# Reading an antibody interface on a RusA family endonuclease

The target is a RusA family crossover junction endodeoxyribonuclease from the Bacillus cereus group, possibly only one domain of it. RusA enzymes cut the branched DNA junctions that form during recombination.

Target sequence: MVRHFVVPGRAQAKQRPRLYRGVAYTPQATKDYEAKMRNEYVEAYENEDPLQGDLTVTVRVYFNKKNHGDLDNYVKTLDGLNKVAWVDDKQIKEIHAFLVIDKTVEERMEITISPLQ

The binder is an antibody Fv, a heavy and a light variable domain, and it starts out like this.

Starting design: VH: EVQLQESGPSLVKPSQTLSLTCSVTGDSVTSERRSWIRKFPGNKLEYMGYISKSGKTSYHPSLKSRISITRDTSKNQYYLQLNSVTTEDTATYYCASHRLTVWGAGTTVTVSS VL: DIVLTQSPATLSVTPGDSVSLSCRASQSVYIGLHWYQQKSHESPRLLIKYANDLESGIPSRFSGSGSGTDFTLSINSVETEDFGMYFCQQNNDRPYTFGGGTKLEIK

A model of the two together, with the target as the first chain:
Amino acid sequence: MVRHFVVPGRAQAKQRPRLYRGVAYTPQATKDYEAKMRNEYVEAYENEDPLQGDLTVTVRVYFNKKNHGDLDNYVKTLDGLNKVAWVDDKQIKEIHAFLVIDKTVEERMEITISPLQ
Amino acid sequence: EVQLQESGPSLVKPSQTLSLTCSVTGDSVTSERRSWIRKFPGNKLEYMGYISKSGKTSYHPSLKSRISITRDTSKNQYYLQLNSVTTEDTATYYCASHRLTVWGAGTTVTVSS
Amino acid sequence: DIVLTQSPATLSVTPGDSVSLSCRASQSVYIGLHWYQQKSHESPRLLIKYANDLESGIPSRFSGSGSGTDFTLSINSVETEDFGMYFCQQNNDRPYTFGGGTKLEIK
């Protein structure tokens, strides 16, 4: 079963956990973007069980300016879908990721989840 | 373009069932989540519930015992049924798209004896 | 249920003034907070989605900020067509809820 959804707006690269007074925490911008991604996925596939078996994930990240971060850090935001879109991140055997820079596009992230071929 | 239009009675007596229809044009009723929202006198809004693409429903807990949202794909319509109404159910009722980007014009329902 | 508290209830201003409207959530909604305008005899109109993302076709004098529990809608240089009701709405947790609204009126 193929699932496809769009996260509107400029993508937020996943930030590393930070320390405050010796306690590790995830920065708010990262938490907010992962919550937004889960919200959009749940709005599209709320009544669907997490996907079973081995998966391929395709990610397209759209920017209308060249001031974007590194692609791999946008891909890491998929961690927000663990136990929501799939049972365990280990199911992801293949990732196809693309940065698309085009002055005319709406900034967004498009995500497609498919069974491994 | 997608349009939503509410229809139904403007007056319902207490203890009766309020039944409203939302007619969808420019899109399939099953292509996305379809919602009902109401606005009470005094400008208070309540998200009543929705029917999902797959036909599952989610309702506000305060309404759960008396609300039903259904759809008819052949007529491209979805429906609100609210049982056992009281005067506190007097409101303007809206149907809306799942991101609340498209709203119907609203229909005012008065519950009065 | 997540309670959204909007303040002030009424804001009286002169066209050209800049204003800020507050929405506070009883628990974190992350950025799942959205702003709507409703003018007399009209249906609500989406202004801002996900706290700060301006909806297509909405004037740039509108902006939003915040995350978690504290959110602000700002209108830079209010115009006469801006008078009406403003509502915040959260879709992070069920049941989805609206704030009580702020009425923006001419002084």

Every structure and every binding outcome below is computed; none has been measured at the bench. Residues are numbered sequentially along each chain, not by an antibody scheme.

The starting design is modelled astride a helix of the target and the loop that follows it. The heavy chain faces the acidic end: heavy R33 forms salt bridges with target E43 and E46, heavy Y50 hydrogen-bonds to E46, heavy K56 lies against N47, and heavy R99 pairs with E40. The light chain covers the rest of the helix. Light Y30 and I31 sit over the stretch from K31 to K36, light Y50 reaches K36, N39 and E40, and light N91 hydrogen-bonds to N39. Light R94 adds a salt bridge to E46. In short, many target acids meet binder arginines, and tyrosines cover the helix.

Each mutant below is compared with the template, the best design so far.

## Heavy CDR-H3, facing E40 and E43

Heavy R99 forms a salt bridge with target E40. What is the expected binding outcome of heavy R99H?

Probably unchanged binding, so the template stays as it is. H99 still reaches E40, now through a hydrogen bond and close contact. Histidine is polar and can carry a positive charge, which may be why it is an adequate partner for an acid.

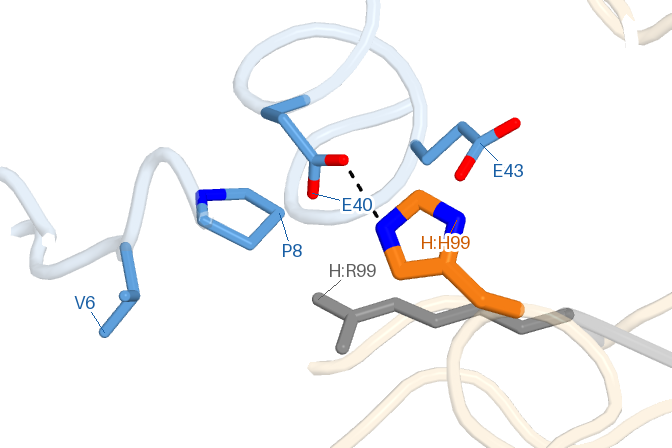
Heavy R99H in close-up, with the old side chain gray, the new one orange, and target residues V6, P8, E40 and E43 blue. Dashes in these pictures mark polar contacts in a single prediction; a bond that most other predictions lack is treated as absent in the text.

The same arginine can also become glutamine. Does the heavy R99Q mutant bind the target more or less avidly than the template?

Far less avidly, by prediction, and the change is dropped. The model no longer places the mutant on the target with any confidence, so there are no new contacts to read. Glutamine is neutral and cannot form the salt bridge to E40, but whether that alone accounts for so large a drop is unclear.

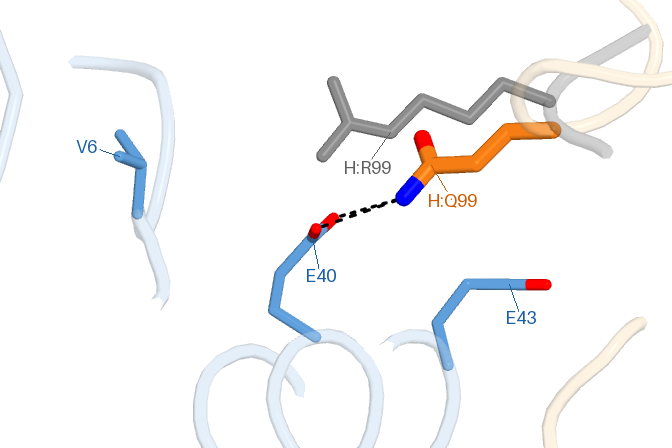
Heavy R99Q in close-up, with target residues V6, E40 and E43.

Next door, heavy H98 rests against target E43. Would heavy H98R be considered an affinity-maturing change?

Yes, it is predicted to mature affinity, and the mutant becomes the new template. The contacts do not explain the gain: R98 only grazes E43, while light K49 now touches P8 and light Y30 loses K31. One inference is that an added positive charge is welcome near so many glutamates, even without a close partner.

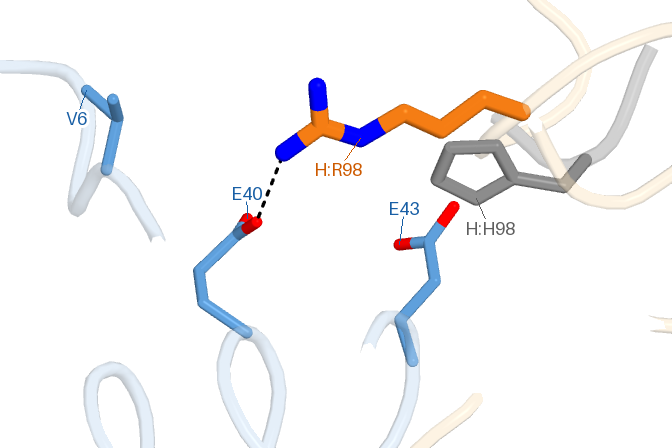
Heavy H98R in close-up, with target residues V6, E40 and E43.

With R98 in place, heavy R99 touches E40 and E43 and keeps its salt bridge to E40. Heavy S52, in CDR-H2, has only marginal contact with N47. Does the heavy S52N/R99Q mutant still hold onto the target as well as before?

No, it is expected to hold on less well, and the template is kept. Yet both new side chains find partners: N52 hydrogen-bonds to the backbone of E46, and Q99 hydrogen-bonds to E40 while resting on E43. A neutral hydrogen bond may be a weaker substitute for the salt bridge, but with two changes made together the loss cannot be assigned to either.

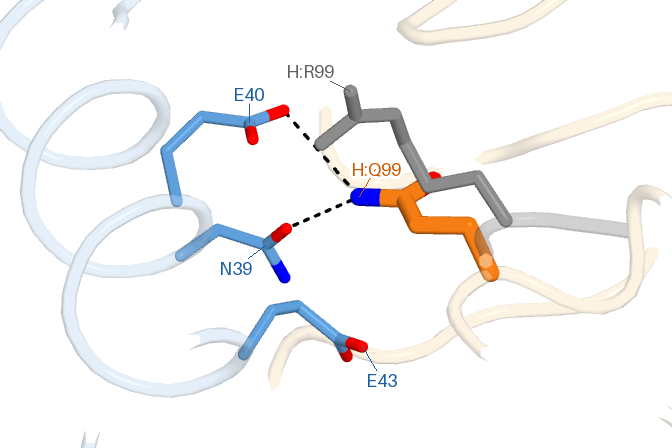
Heavy R99Q in close-up, from the mutant that also carries heavy S52N, with target residues N39, E40 and E43.

## Around N39 and N47

Light N91 hydrogen-bonds to target N39 through both its side chain and its backbone. Heavy T57 sits at the margin, near N47. What is the expected binding outcome of heavy T57V/light N91G?

Probably unchanged binding, and the template carries on. V57 stays as marginal as the threonine was. G91 has no side chain and loses both hydrogen bonds, and light Y50 loses its own bond to N39. Light N92, however, now hydrogen-bonds to N39, which may make up part of the difference.

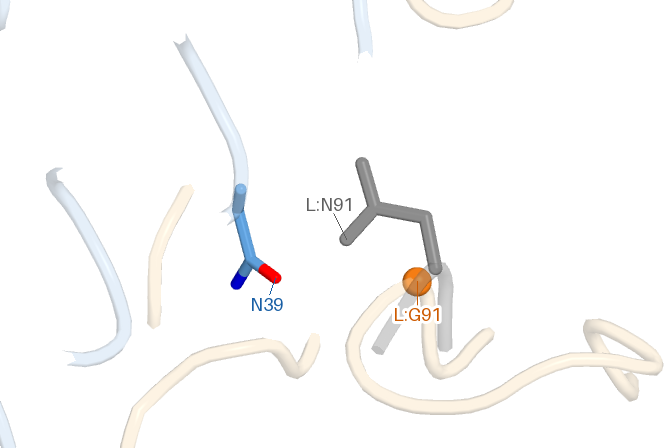
Light N91G in close-up, with target residue N39.

Heavy K56 lies along target N47. Does the heavy K56S mutant bind more or less avidly than the template?

About equally avidly, by prediction, so nothing is carried forward. S56 still touches N47 and adds a hydrogen bond to it. Since asparagine is uncharged, it probably gains little from the lysine's charge, and a small polar residue can serve it too.

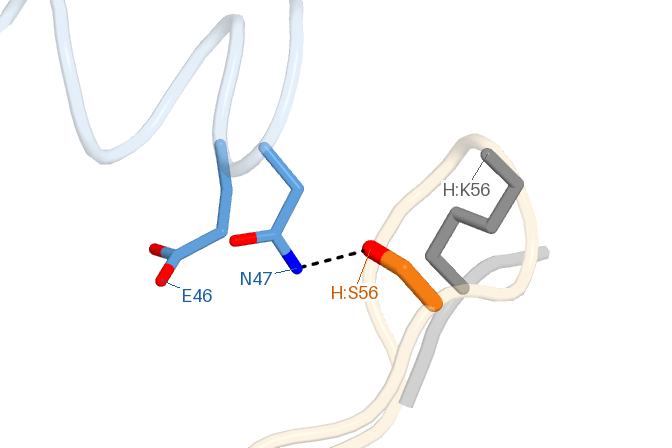
Heavy K56S in close-up, with target residues E46 and N47.

## Light CDR-L1 and CDR-L2, beside the helix

Light D53 hovers near target P8, G9 and K36 without settling on any of them. Would light D53L be considered an affinity-maturing change?

Yes, it is predicted to mature affinity, and L53 joins the template. The leucine now nestles against P8 and G9, and light Y30 regains contact with K31. The likely reason is that a greasy side chain suits a proline surface better than a charged one does.

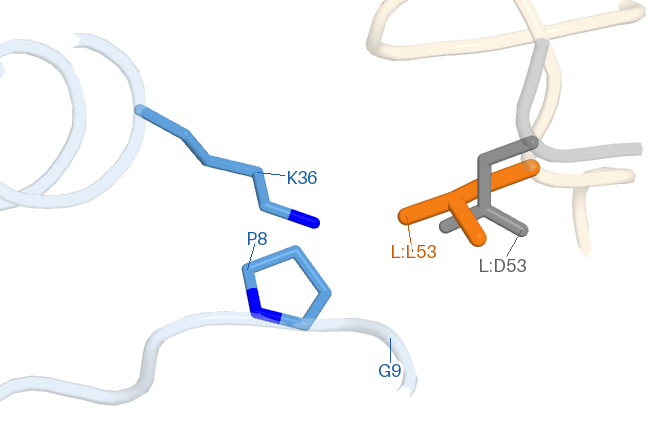
Light D53L in close-up, with target residues P8, G9 and K36.

Light Y50, in the same loop, touches P8, K36, N39 and E40 and hydrogen-bonds to the last two. Across the interface, heavy K56 lies on N47 and hydrogen-bonds to its backbone. Does the heavy K56D/light Y50L mutant still hold on as well as before?

No, it is expected to hold on far less well, and the template stands. The model cannot settle on a bound arrangement. Leucine cannot make the tyrosine's hydrogen bonds, and aspartate brings negative charge close to target E46 and E48. Either change could be responsible, and this pairing does not separate them.

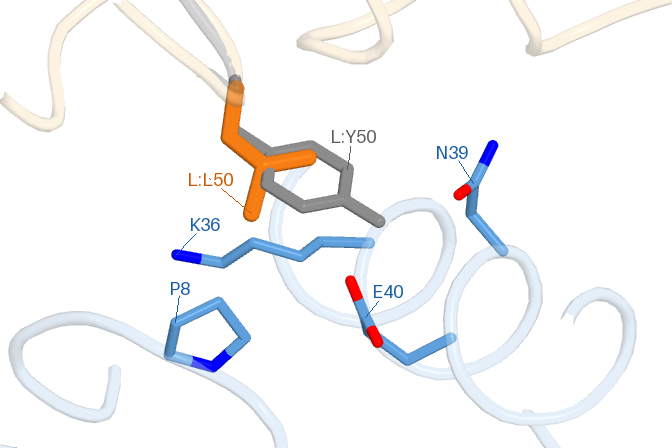
Light Y50L, with the mutant laid onto the earlier design's pose, and target residues P8, K36, N39 and E40.

Light G32 has no steady contact with the target, while light N91 still hydrogen-bonds to N39 through side chain and backbone. What is the expected binding outcome of light G32L/N91S?

Probably improved binding, and both changes enter the template. L32 fills in against A35, K36 and N39. S91 keeps a side-chain hydrogen bond to N39 but loses the backbone one. The new leucine surface is a plausible source of the gain, though the two changes were not tried apart.

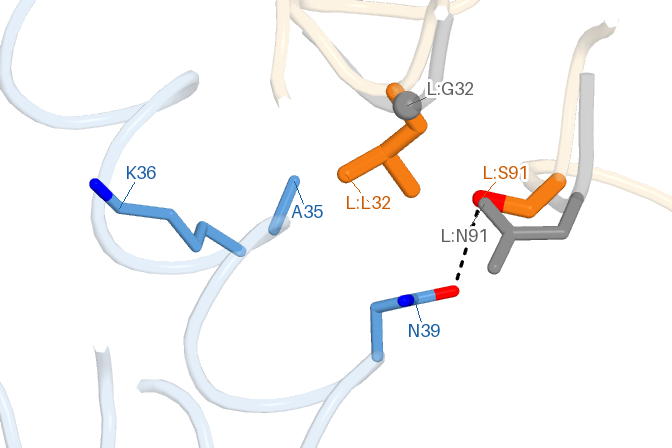
Light G32L and N91S in close-up, with target residues A35, K36 and N39.

## Heavy R33 and light Y30, on either side

Heavy R33 forms salt bridges with E43 and E46, and heavy S52 now hydrogen-bonds to N47. Does the heavy R33L/S52N mutant bind more or less avidly than the template?

Equally avidly, as far as the prediction can tell, so the template is unchanged. L33 gives up both salt bridges and has only slight contact with the two glutamates. N52 hydrogen-bonds to the backbone of E46, and heavy Y50, S54 and K56 pick up hydrogen bonds along the loop from N47 to E48. These may offset the lost charge pairing.

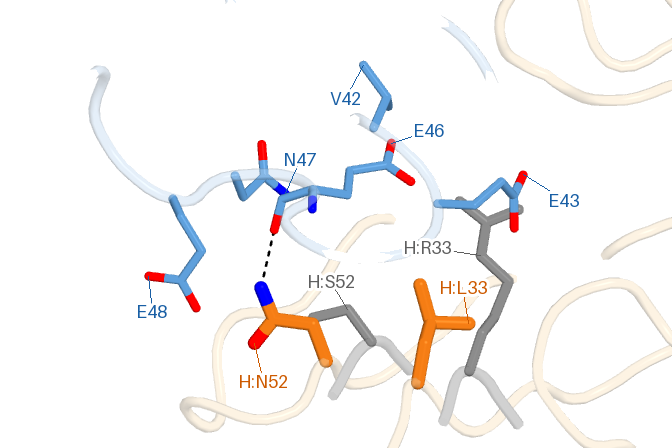
Heavy R33L and S52N in close-up, with target residues V42, E43, E46, N47 and E48.

Light Y30 spreads over K31, D32 and A35. Would light Y30D be considered an affinity-maturing change?

No, it is predicted to erode affinity severely, and the tyrosine stays. D30 reaches little beyond the edge of A35. Its neighbors suffer as well: light L32 loses A35 and K36, and light S91 loses its hydrogen bond to N39. A short acidic side chain cannot replace the tyrosine's broad aromatic surface, which is probably the main cost.

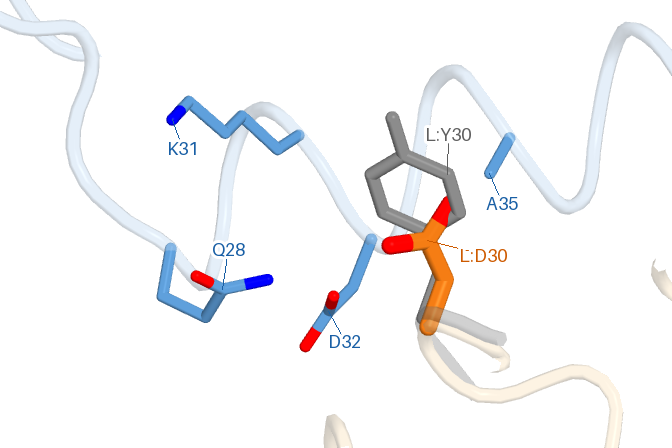
Light Y30D in close-up, with target residues Q28, K31, D32 and A35.

## Heavy CDR-H2 by the loop, and CDR-H3 again

Heavy S52 hydrogen-bonds to target N47. Taken alone, does the heavy S52N mutant still hold on as well as before?

Yes, just as well, by prediction, but no better, so the template keeps its serine. N52 gives up the bond to N47 and makes one to the backbone of E46. One polar contact replaces another, which fits a level result. It also suggests that heavy R33L, in the earlier pairing, costs little in this setting.

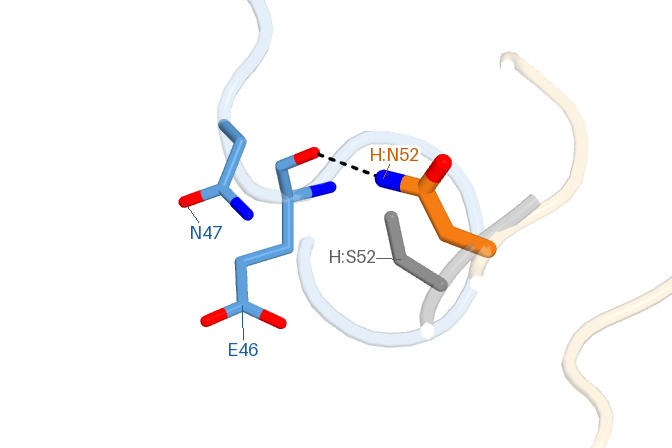
Heavy S52N in close-up, with target residues E46 and N47.

Heavy K53 skirts target A44. What is the expected binding outcome of heavy K53L?

Probably unchanged binding, and the change is not carried forward. L53 is just as peripheral. Elsewhere, light K49 touches P8 and light Y96 hydrogen-bonds to E43, while heavy Y50 loses its packing on E46 and heavy S52 its bond to N47. A side chain with so little contact probably has little influence, whether charged or greasy.

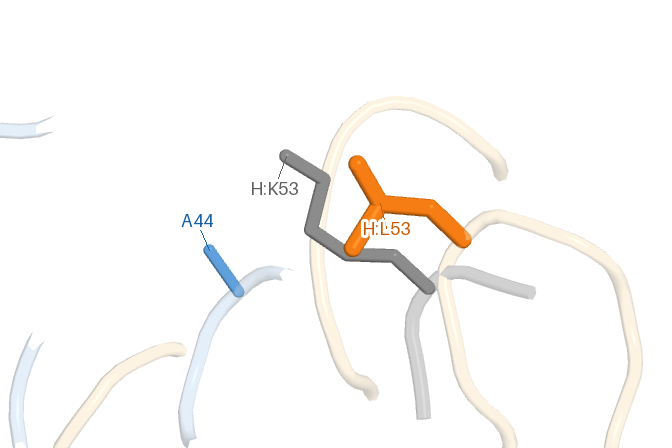
Heavy K53L in close-up, with target residue A44.

Heavy R99 still holds its salt bridge with E40, while heavy T101 has no steady contact with the target. Does the heavy R99G/T101R mutant bind more or less avidly than the template?

About equally avidly, by prediction, and the template remains. G99 merely brushes E43, R101 finds no steady partner, and heavy S52 loses its bond to N47. The contacts alone would suggest a loss, so they do not explain this result. The added arginine may preserve some of the attraction to the acidic surface.

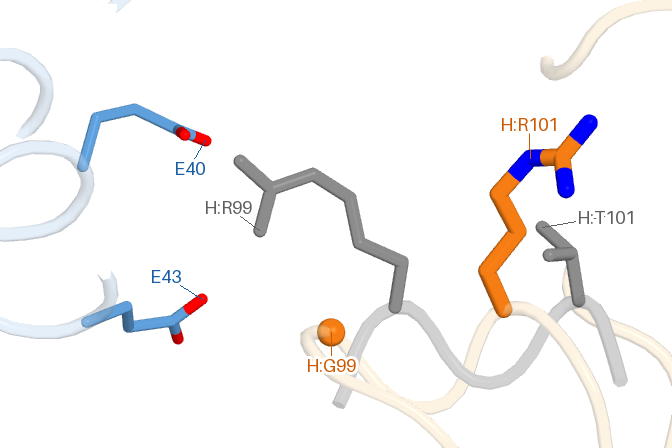
Heavy R99G and T101R in close-up, with target residues E40 and E43.

Light L32 lies against A35, K36 and N39, and heavy S54 sits loosely by N47 and E48. Would heavy S54N/light L32F be considered an affinity-maturing change?

No, it is predicted to erode affinity badly, and the template stands. Some contacts look favorable: N54 hydrogen-bonds to the backbone of E46, and heavy R98 forms a salt bridge with E40. But F32 no longer touches K36, and light Y30 loses K31, D32 and A35 altogether. The bulkier phenylalanine may crowd out the tyrosine, though the paired change leaves this unproven.

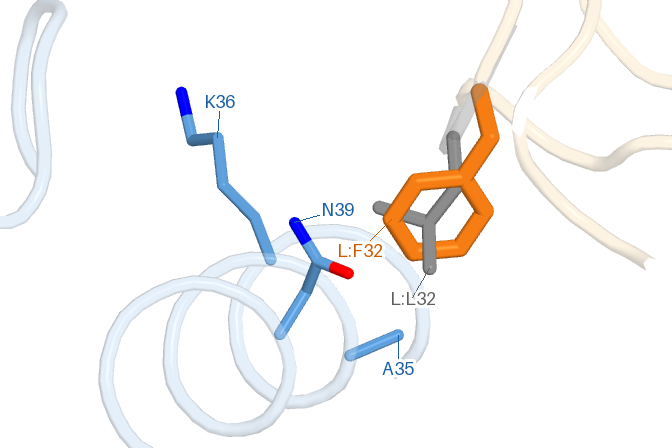
Light L32F in close-up, from the mutant that also carries heavy S54N, with target residues A35, K36 and N39.

## The final design, and what this target wants

The best design carries heavy H98R with light G32L, D53L and N91S, and is predicted to bind far better than the starting design.

Final design: VH: EVQLQESGPSLVKPSQTLSLTCSVTGDSVTSERRSWIRKFPGNKLEYMGYISKSGKTSYHPSLKSRISITRDTSKNQYYLQLNSVTTEDTATYYCASRRLTVWGAGTTVTVSS VL: DIVLTQSPATLSVTPGDSVSLSCRASQSVYILLHWYQQKSHESPRLLIKYANLLESGIPSRFSGSGSGTDFTLSINSVETEDFGMYFCQQSNDRPYTFGGGTKLEIK

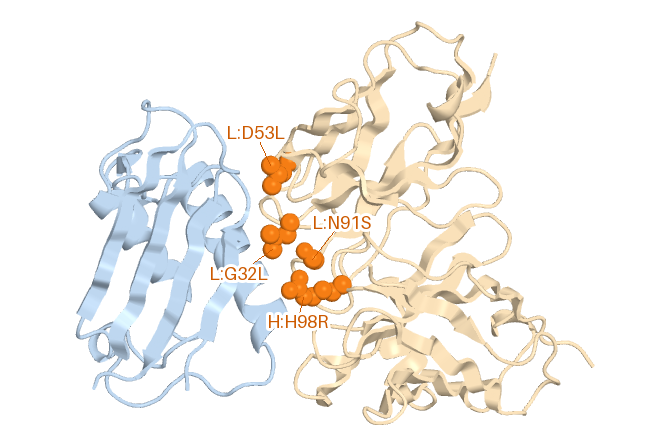
The whole final complex, target pale blue and binder pale orange, with the side chains that differ from the start as orange spheres.

The predictions favor a binder that covers the target's helix with aromatic and greasy side chains and brings positive charge to its acidic end. The clearest anchor is light position 30, which calls for a tyrosine over K31, D32 and A35; aspartate there is very costly. Light 53 favors leucine against P8 and G9. Light 32 appears to favor leucine too, with phenylalanine suspect, although both were tried only alongside other changes. Light Y50 is probably worth keeping for its reach to N39 and E40, but its one replacement came together with heavy K56D.

On the heavy chain, arginine is favored at 98. Position 99 is subtler: arginine and histidine both serve, glutamine does poorly in both mutants that carry it, and glycine holds level when T101R comes with it. The salt bridge to E40 is therefore useful without being strictly required. Heavy R33 pairs well with E43 and E46 on paper, yet leucine seems tolerated.

Other positions are forgiving. Heavy 52 accepts serine or asparagine, heavy 53 lysine or leucine, and heavy 56 lysine or serine. Light 91 seems to manage with a small residue. What the predictions advise against is putting an acid at light 30 and, more tentatively, at heavy 56 near E46 and E48. They also warn against judging a mutant by its new contacts alone, since several gain hydrogen bonds without any predicted gain in binding.